# Editing an antibody Fv against Shewanella ThiS

The target is the sulfur carrier protein ThiS from Shewanella.

Target sequence: MITIKFNGLQEQVGHNPSLLQLIESKEINPKTVALVLNEQVVPRSRWAQIECQDSDKIDIFSAVAGG

Starting Fv, with each chain numbered sequentially: VH: QVQLVQSGAEVKKPGASVKVSCKAFGYDFLDYILHWVRQAPGQGLEWVGWILPAIGKTNYAQKFQGRVTMTRDTSISTAYMELSRLRSDDTAVYYCARGFGNPTGLKIWGQGTMVTVSS VL: DIQMTQSPSSVSASVGDRVTIACRASESIGKYLNWYQQRPGKAPQLLIYATSKLVSGVPSRFSGSGSGTDFTLTINSLQPEDFATYYCQQTETDPRTFGGGTKLEIK

Computed backbone of the complex, before any changes:
Amino acid sequence: MITIKFNGLQEQVGHNPSLLQLIESKEINPKTVALVLNEQVVPRSRWAQIECQDSDKIDIFSAVAGG
Amino acid sequence: QVQLVQSGAEVKKPGASVKVSCKAFGYDFLDYILHWVRQAPGQGLEWVGWILPAIGKTNYAQKFQGRVTMTRDTSISTAYMELSRLRSDDTAVYYCARGFGNPTGLKIWGQGTMVTVSS
Amino acid sequence: DIQMTQSPSSVSASVGDRVTIACRASESIGKYLNWYQQRPGKAPQLLIYATSKLVSGVPSRFSGSGSGTDFTLTINSLQPEDFATYYCQQTETDPRTFGGGTKLEIK
Repeated sequence: MITIKFNGLQEQVGHNPSLLQLIESKEINPKTVALVLNEQVVPRSRWAQIECQDSDKIDIFSAVAGG
Repeated sequence: QVQLVQSGAEVKKPGASVKVSCKAFGYDFLDYILHWVRQAPGQGLEWVGWILPAIGKTNYAQKFQGRVTMTRDTSISTAYMELSRLRSDDTAVYYCARGFGNPTGLKIWGQGTMVTVSS
Repeated sequence: DIQMTQSPSSVSASVGDRVTIACRASESIGKYLNWYQQRPGKAPQLLIYATSKLVSGVPSRFSGSGSGTDFTLTINSLQPEDFATYYCQQTETDPRTFGGGTKLEIK
């Protein structure tokens, strides 16, 4: 079990989910958002390959044209 | 190598504005939030705000709201911080700084830009 | 805004000593606490993030601990190059406030 901060709110997750698994568990349409992990933008193509770690800070922003 | 290079020292009169630049090297400028932190002579560190270069989103400390504007030019990998209506207590070294993909620490710092506000 | 209070404001110690610096937050910040070292005339350097995680290349004599509101930085076996000012910073919420600093002087 790890603790992360998702959009400013702490939550516990029972394993190290991928960023994709995390986004899907929130019922967020992955095509509508930009994801920032620990101050770093993570493109959608890499979400399945990156696992959340304890104390990760994940912020979701509505995607805008041009990035 | 990852590097942030800032513009040179500035001397300004009260009431003027200053615009400090921070050019990124060695990484994709769009991939990281960039922070601005200042330090008055003999004083501690003070967080000013951040910009997300990919989309231009900013967040500022309340004391600077209305006086600070953070922008970027993605074509030259450069961020800017503009501070208006300068007063003597804005005299400080201004740093830009970036995280490194781990929780929220600022690992990469520019060399700092001294801004002196004097009558 | 979350206020960060460091103590002591300065400390004088000898090479080989163990030094502990405290940082207290005005409200809970979980583990979102960083420690920086700043040498005179230089930009700060990140030592520790997320309370206790050492940045790669930072000597193992540095350690951090705490949670919630009370945090410490410990330097075991102080070295001459550790002469600097140390800052904590919370990153739980914006503004990402720093402590007032602790100046470490080597005797």

Every structure and every change in binding described here is a computed prediction, not a measurement.

## Heavy-chain L30K

The binder bearing heavy-chain L30K is predicted to stick to ThiS about as well as the parent, meaning the best design so far, here the starting Fv. Leu30 in CDR-H1 only grazes target Val41, and lysine does the same. So marginal a contact seems indifferent to the added charge. The edit is not kept.

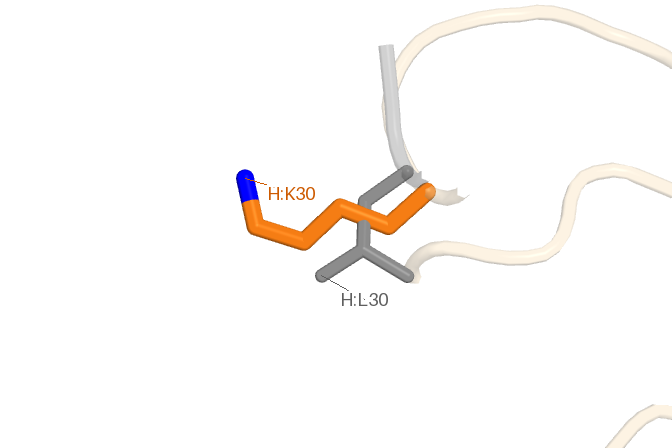
Heavy-chain L30K, with the old side chain gray and the new one orange; target residues, otherwise blue, are too distant to appear. The close-ups each come from a single predicted structure, whose polar contacts are dashed; the text counts only contacts that most of the models share.

## Light-chain K53I

Light-chain K53I likely leaves complex formation unaffected. Lys53 in CDR-L2 brushes target Asp54, whereas isoleucine has no lasting contact. The opposite charges apparently meet too loosely to contribute much, and the parent stays.

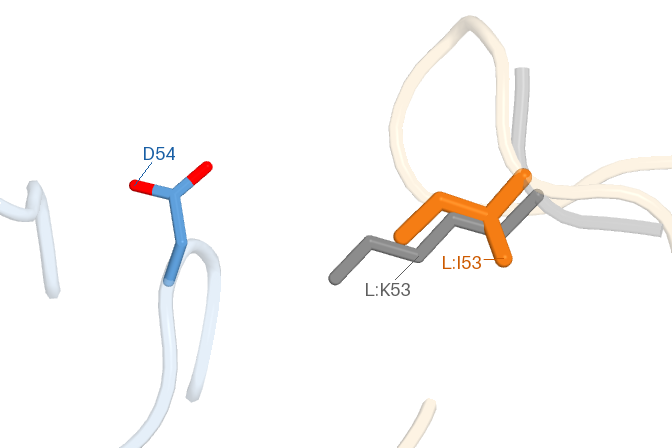
Light-chain K53I beside target Asp54.

## Heavy-chain Y32E

For binding to ThiS, heavy-chain Y32E is predicted to be harmful. Tyr32 in CDR-H1 rests against target Gln40 and hydrogen-bonds to it. The mutant cannot be placed reliably, so its contacts are unknown, but a flexible, charged glutamate is plausibly a poor substitute for a broad ring. The edit is dropped.

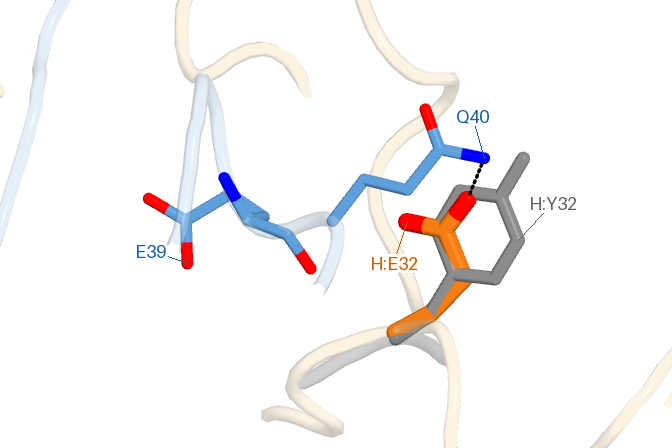
Heavy-chain Y32E with target Glu39 and Gln40.

## Heavy-chain H35K, A54D and P103Q

Carrying heavy-chain H35K, A54D and P103Q, the binder forms a far weaker predicted interaction than the parent does. In the parent, His35 in CDR-H1 hydrogen-bonds to target Glu39, Pro103 in CDR-H3 lies against target Asn38 and Ser55, and Ala54 in CDR-H2 has no stable partner. The mutant's structure is uncertain, so no single edit can be blamed. None is kept.

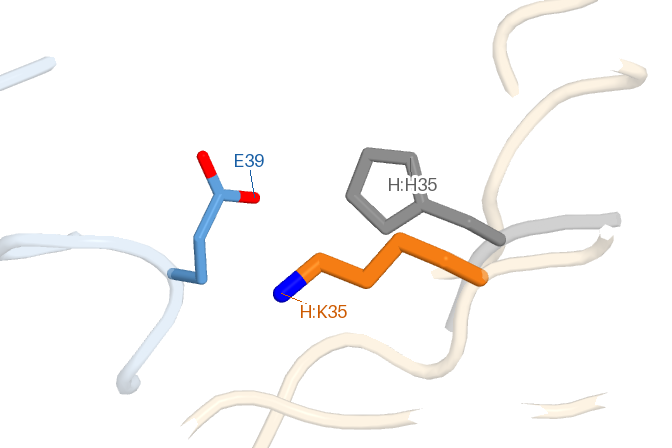
Heavy-chain H35K with target Glu39.

## Heavy-chain D31N and I55A, light-chain E92N

What heavy-chain D31N and I55A do with light-chain E92N, basically, is reduce predicted binding. The parent's Asp31 in CDR-H1 pairs backbone to backbone with target Val41, Ile55 in CDR-H2 skims target Phe61, and Glu92 in CDR-L3 forms a salt bridge with target Lys5. Asparagine can preserve backbone bonds but not a salt bridge, which makes E92N a suspect, though there is no dependable mutant structure to check. The parent stays.

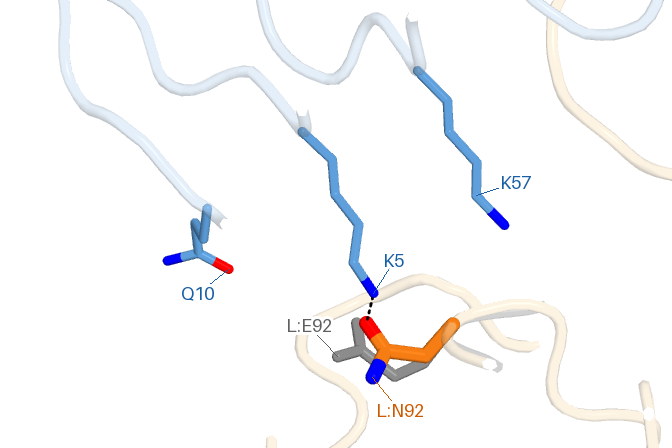
Light-chain E92N with target Lys5, Gln10 and Lys57.

## Heavy-chain G101D, light-chain G30S

The mutant bearing heavy-chain G101D and light-chain G30S is expected to hold ThiS about as well as the parent. Before and after, position 101 in CDR-H3 only brushes target Asn38 and Gln40, as position 30 in CDR-L1 does target Gln10. Heavy-chain Ile33 stops packing against target Glu39, at no evident net cost. Neither edit is retained.

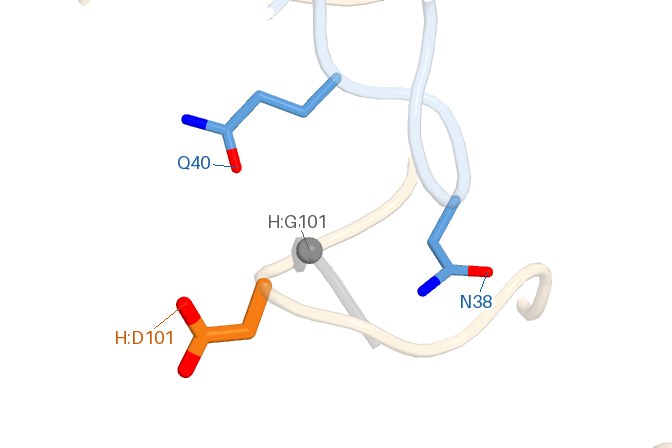
Heavy-chain G101D with target Asn38 and Gln40.

## Heavy-chain A54S and G101Y

Together, heavy-chain A54S and G101Y likely disfavor complex formation, and by a wide margin. The parent's Ala54 makes no persistent contact, while Gly101 lies just within reach of target Asn38 and Gln40. A tyrosine might crowd that space or distort CDR-H3, but the mutant's placement is uncertain and the edits are not separated. Both are dropped.

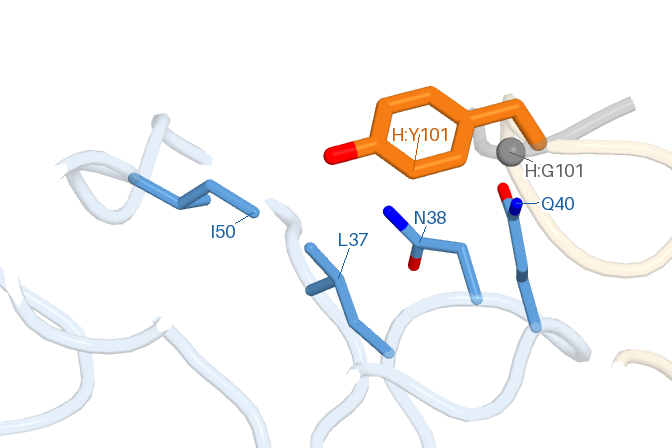
Heavy-chain G101Y with target Leu37, Asn38, Gln40 and Ile50.

## Heavy-chain Y32F, light-chain E92D

For binding to ThiS, heavy-chain Y32F with light-chain E92D is predicted to be beneficial. Phe32 gives up the hydrogen bond to target Gln40 but still rests against it. Taken with Y32E, this suggests that the ring matters more than the hydroxyl.

Asp92 loses glutamate's packing against target Lys5, keeps the salt bridge and backbone hydrogen bond, and now also bonds through its backbone to target Lys57. The shorter acid may seat the loop better, although either edit could supply the gain. This mutant becomes the parent.

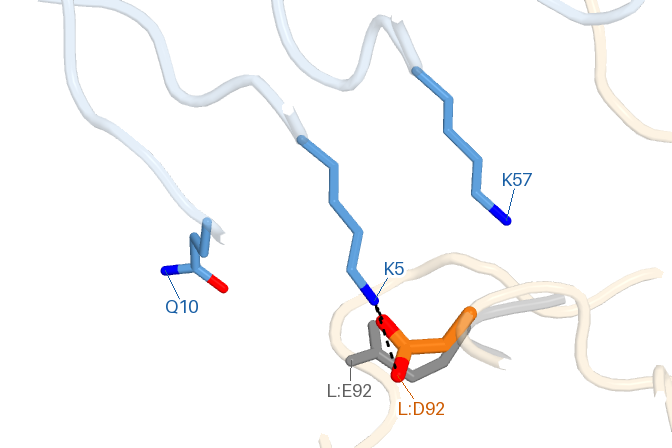
Light-chain E92D with target Lys5, Gln10 and Lys57.

## Heavy-chain G101H, light-chain T91Q

Carrying heavy-chain G101H and light-chain T91Q, the binder forms a weaker modelled interaction than its new parent. His101 presses against target Leu37 and Gln40, which glycine hardly reaches. Gln91 in CDR-L3 keeps the backbone bond to target Lys57 and adds a hydrogen bond to target Glu39. However, heavy-chain Thr104 loses its packing against target Lys57, so the extra bulk may unsettle the existing fit. Neither edit is kept.

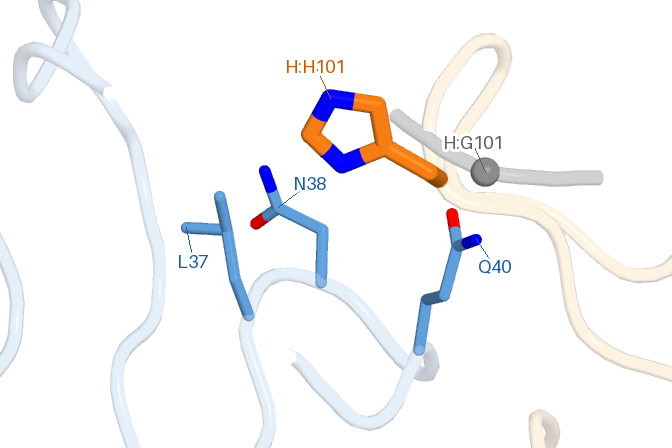
Heavy-chain G101H with target Leu37, Asn38 and Gln40.

## Heavy-chain I33Y and I55L, light-chain G30F

The combined effect of heavy-chain I33Y and I55L and light-chain G30F is to boost predicted binding. Tyr33 in CDR-H1 keeps isoleucine's packing against target Val36 and its backbone bond with Glu39. It also lies against target Glu39 and Phe61 and hydrogen-bonds to Asp59, a mixed surface that suits a ring with a polar tip.

Leu55 meets target Phe61 as isoleucine does in the parent. Phe30 covers target Thr3 and Ser55, where glycine makes no lasting contact. Credit cannot be divided among the edits, and all three pass into the new parent.

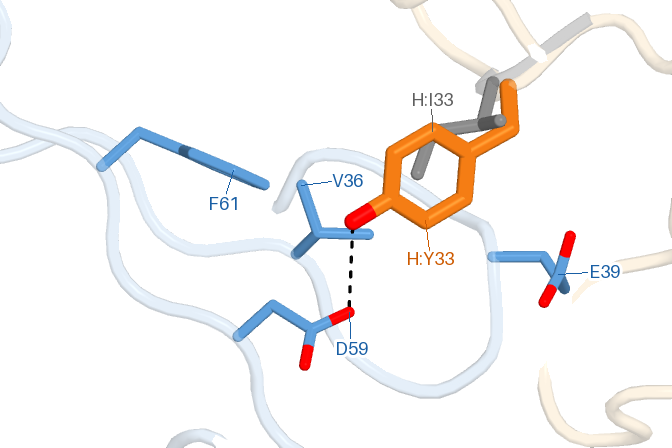
Heavy-chain I33Y with target Val36, Glu39, Asp59 and Phe61.

## Heavy-chain A54L

The binder bearing heavy-chain A54L is predicted to stick to ThiS better than the parent. Alanine has no steady partner, whereas leucine reaches target Val41, probably burying more nonpolar surface. The earlier aspartate and serine offer no such hydrophobic reach, though both came with other edits. Here the edit stands alone and earns the credit, and the mutant becomes the parent.

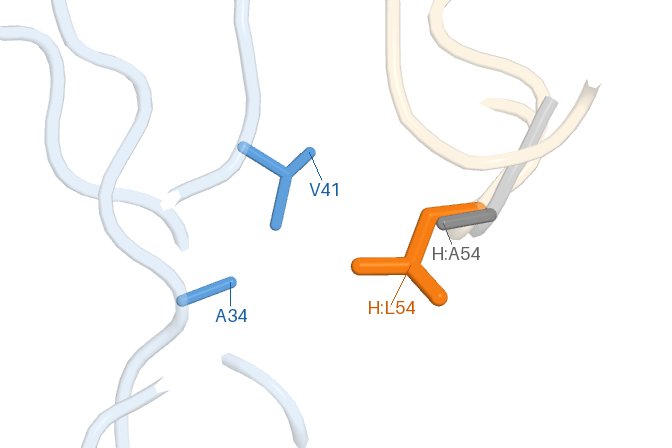
Heavy-chain A54L with target Ala34 and Val41.

## Light-chain Y32N and R96Q

Light-chain Y32N with R96Q likely disfavors complex formation. Tyr32 in CDR-L1 spans target Lys5, Ser55 and Lys57 and hydrogen-bonds to the Ser55 backbone, while asparagine merely grazes Ser55. In CDR-L3, Gln96 replaces the salt bridge to target Glu39 with a hydrogen bond.

Light-chain Phe30 also loses target Thr3 and Ser55, and light-chain Lys31 loses its salt bridge to target Asp54. Removing a positive charge near target Lys57 and gaining a hydrogen bond from light-chain Thr93 to target Lys5 apparently do not compensate. The parent stays.

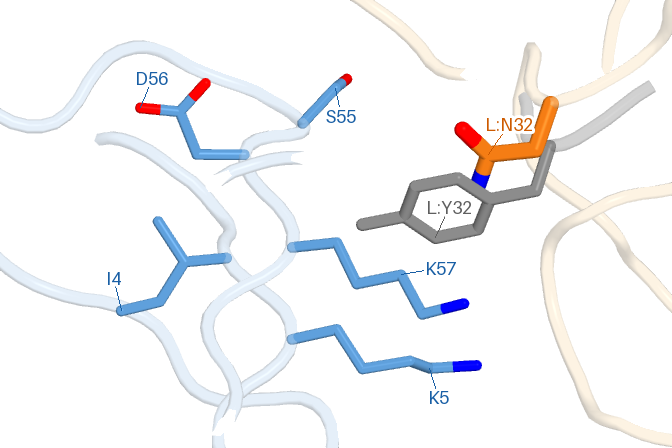
Light-chain Y32N with target Lys5, Ser55 and Lys57.

## Heavy-chain Y33K

For binding to ThiS, heavy-chain Y33K is computed to be harmful. Lysine keeps the backbone bond with target Glu39 and forms a salt bridge with target Asp59, but loses the ring's packing against target Val36, Glu39 and Phe61. A charge pair must shed water to form, and here it seems worth less than the aromatic fit. Tyrosine is retained.

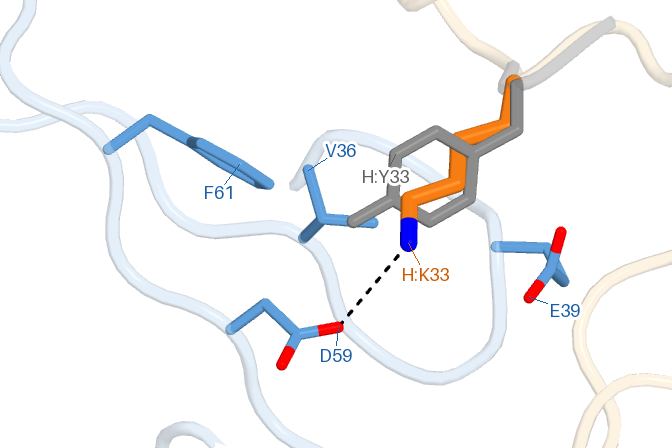
Heavy-chain Y33K with target Val36, Glu39, Asp59 and Phe61.

## Heavy-chain L55Y

With heavy-chain L55Y, the binder's predicted interaction is weaker than the parent's. Tyrosine keeps leucine's contact with target Phe61 and adds target Ala34, while heavy-chain Leu52 gains target Val41. Yet heavy-chain Trp50 comes away from Phe61, suggesting that the larger side chain disturbs a more valuable arrangement. The edit is dropped.

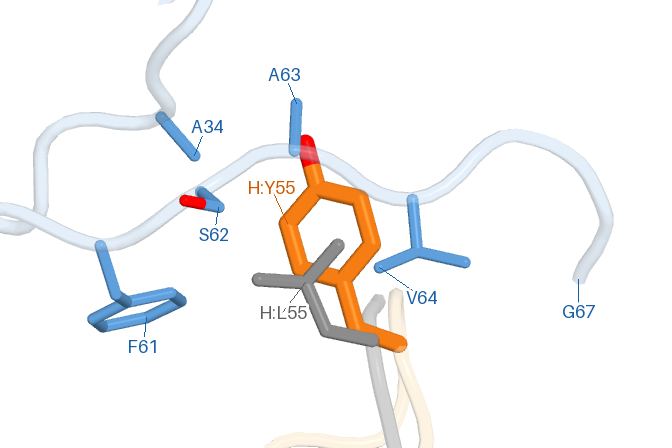
Heavy-chain L55Y with target residues including Ala34 and Phe61.

## Heavy-chain L55D, light-chain F30Y

What heavy-chain L55D and light-chain F30Y do is sharply reduce predicted binding. Unlike leucine, Asp55 scarcely reaches target Phe61. Heavy-chain Tyr33 and Trp50 lose that ring too, and Tyr33 no longer bonds to target Asp59. Tyr30 stays against target Thr3 but trades target Ser55 for packing and a hydrogen bond with Asp54. A charge in the hydrophobic cluster is the likelier cause, though it is not isolated. Neither edit is kept.

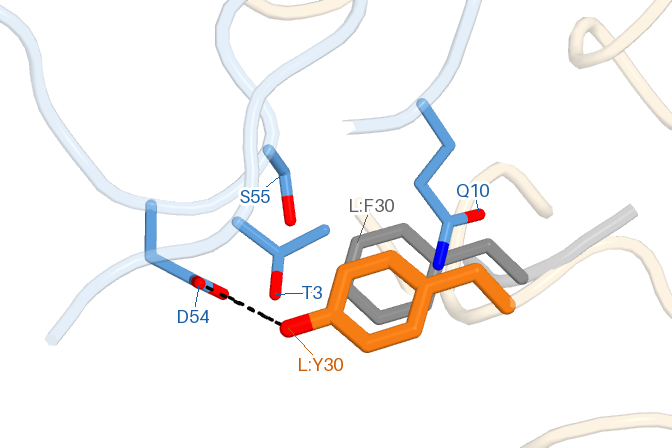
Light-chain F30Y with target Thr3, Gln10, Asp54 and Ser55.

## Heavy-chain L30W, light-chain K31Y and T93Y

The mutant bearing heavy-chain L30W with light-chain K31Y and T93Y is expected to hold ThiS far less well than the parent. Trp30 and Tyr93 remain at the fringe of the interface, like the residues they replace. Tyr31 in CDR-L1 exchanges the salt bridge with target Asp54 for hydrogen bonds to Asp54 and Ser55, and leans on target Ser55 as light-chain Phe30 leaves it. The lost charge pair may matter, but the contacts do not fully explain so large a drop. The parent stays.

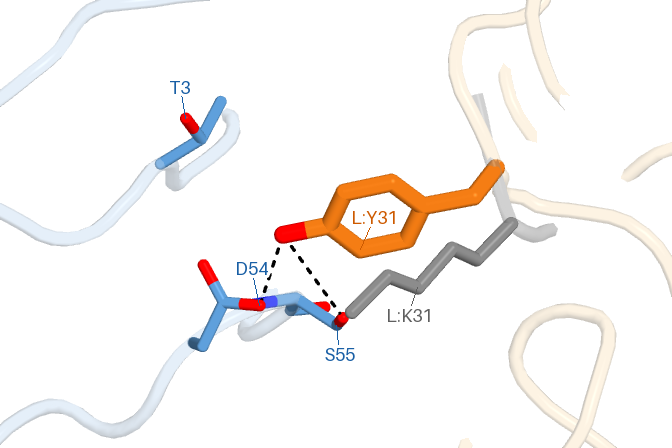
Light-chain K31Y with target Thr3, Asp54 and Ser55.

## Heavy-chain L55Y, light-chain R96K

Heavy-chain L55Y with light-chain R96K likely disfavors complex formation strongly. Tyr55 meets target Ala34 instead of Phe61, heavy-chain Tyr33 and Trp50 also lose Phe61, and Tyr33 loses its bond to target Asp59. Lys96 forfeits arginine's salt bridge with target Glu39 yet stays near the like-charged target Lys57. Since L55Y alone costs less, R96K probably adds harm despite conserving the charge. Both are dropped.

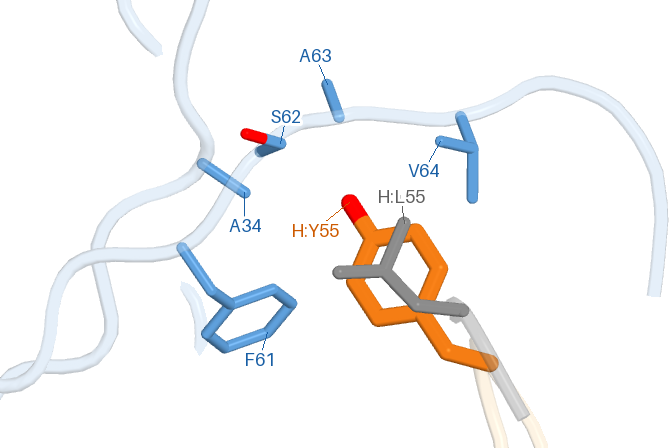
Heavy-chain L55Y with target Ala34, Phe61, Ser62, Ala63 and Val64.

## Heavy-chain Y33R and L55R, light-chain R96P

For binding to ThiS, heavy-chain Y33R and L55R with light-chain R96P are predicted to be very harmful. Arg33 forms salt bridges with target Glu39 and Asp59 but abandons target Val36 and Phe61. Arg55 leaves Phe61 for target Ala63 and the Ser62 backbone, and Pro96 loses the bridge to Glu39. Heavy-chain Trp50 and light-chain Phe30 also part from target Phe61 and Ser55, respectively. The new charge pairs apparently cannot offset these losses, and no edit is kept.

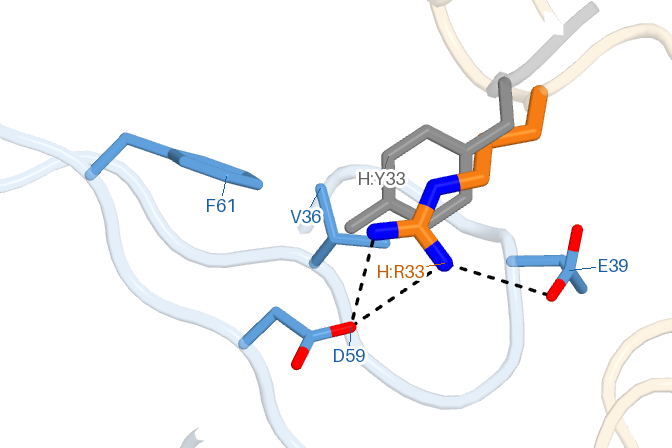
Heavy-chain Y33R with target Val36, Glu39, Asp59 and Phe61.

## The final design and what ThiS wants from a binder

The best design carries heavy-chain Y32F, I33Y, A54L and I55L with light-chain G30F and E92D. It is predicted to bind far better than the starting Fv, with a confidently modelled interface.

Final sequence: VH: QVQLVQSGAEVKKPGASVKVSCKAFGYDFLDFYLHWVRQAPGQGLEWVGWILPLLGKTNYAQKFQGRVTMTRDTSISTAYMELSRLRSDDTAVYYCARGFGNPTGLKIWGQGTMVTVSS VL: DIQMTQSPSSVSASVGDRVTIACRASESIFKYLNWYQQRPGKAPQLLIYATSKLVSGVPSRFSGSGSGTDFTLTINSLQPEDFATYYCQQTDTDPRTFGGGTKLEIK

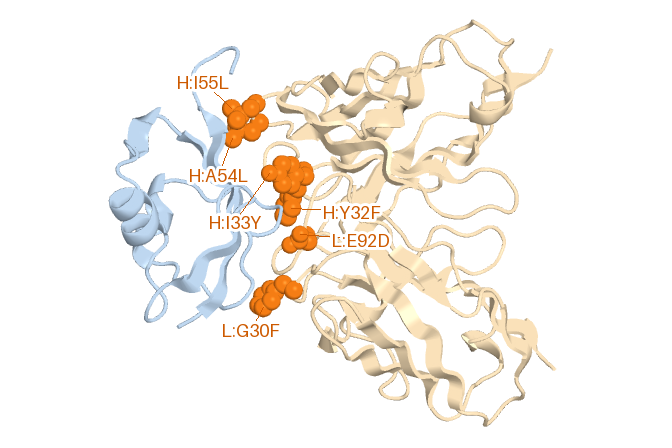
The final complex, with ThiS pale blue, the Fv pale orange and side chains that differ from the start as orange spheres.

On the heavy chain, the predictions favor a close hydrophobic fit over target Val36, Val41 and Phe61. It comes from Trp50, leucines at 52, 54 and 55, and Tyr33, which also bonds to target Asp59. An aromatic ring at 32 covers target Gln40, backbone bonds from 31 and 33 hold target Val41 and Glu39, and His35 also bonds to Glu39.

On the light chain, they favor aromatic rings at 30 and 32 around target Ser55, along with well-placed charges: Lys31 for target Asp54, Asp92 for target Lys5, and Arg96 for target Glu39.

They disfavor charges at heavy-chain 32 and 33 and tyrosine at heavy-chain 55. On the less direct evidence of combined edits, they also disfavor a charge at heavy-chain 55, a ring at heavy-chain 101, and replacing light-chain Arg96. New contacts tend not to pay when they disrupt the packing around target Phe61.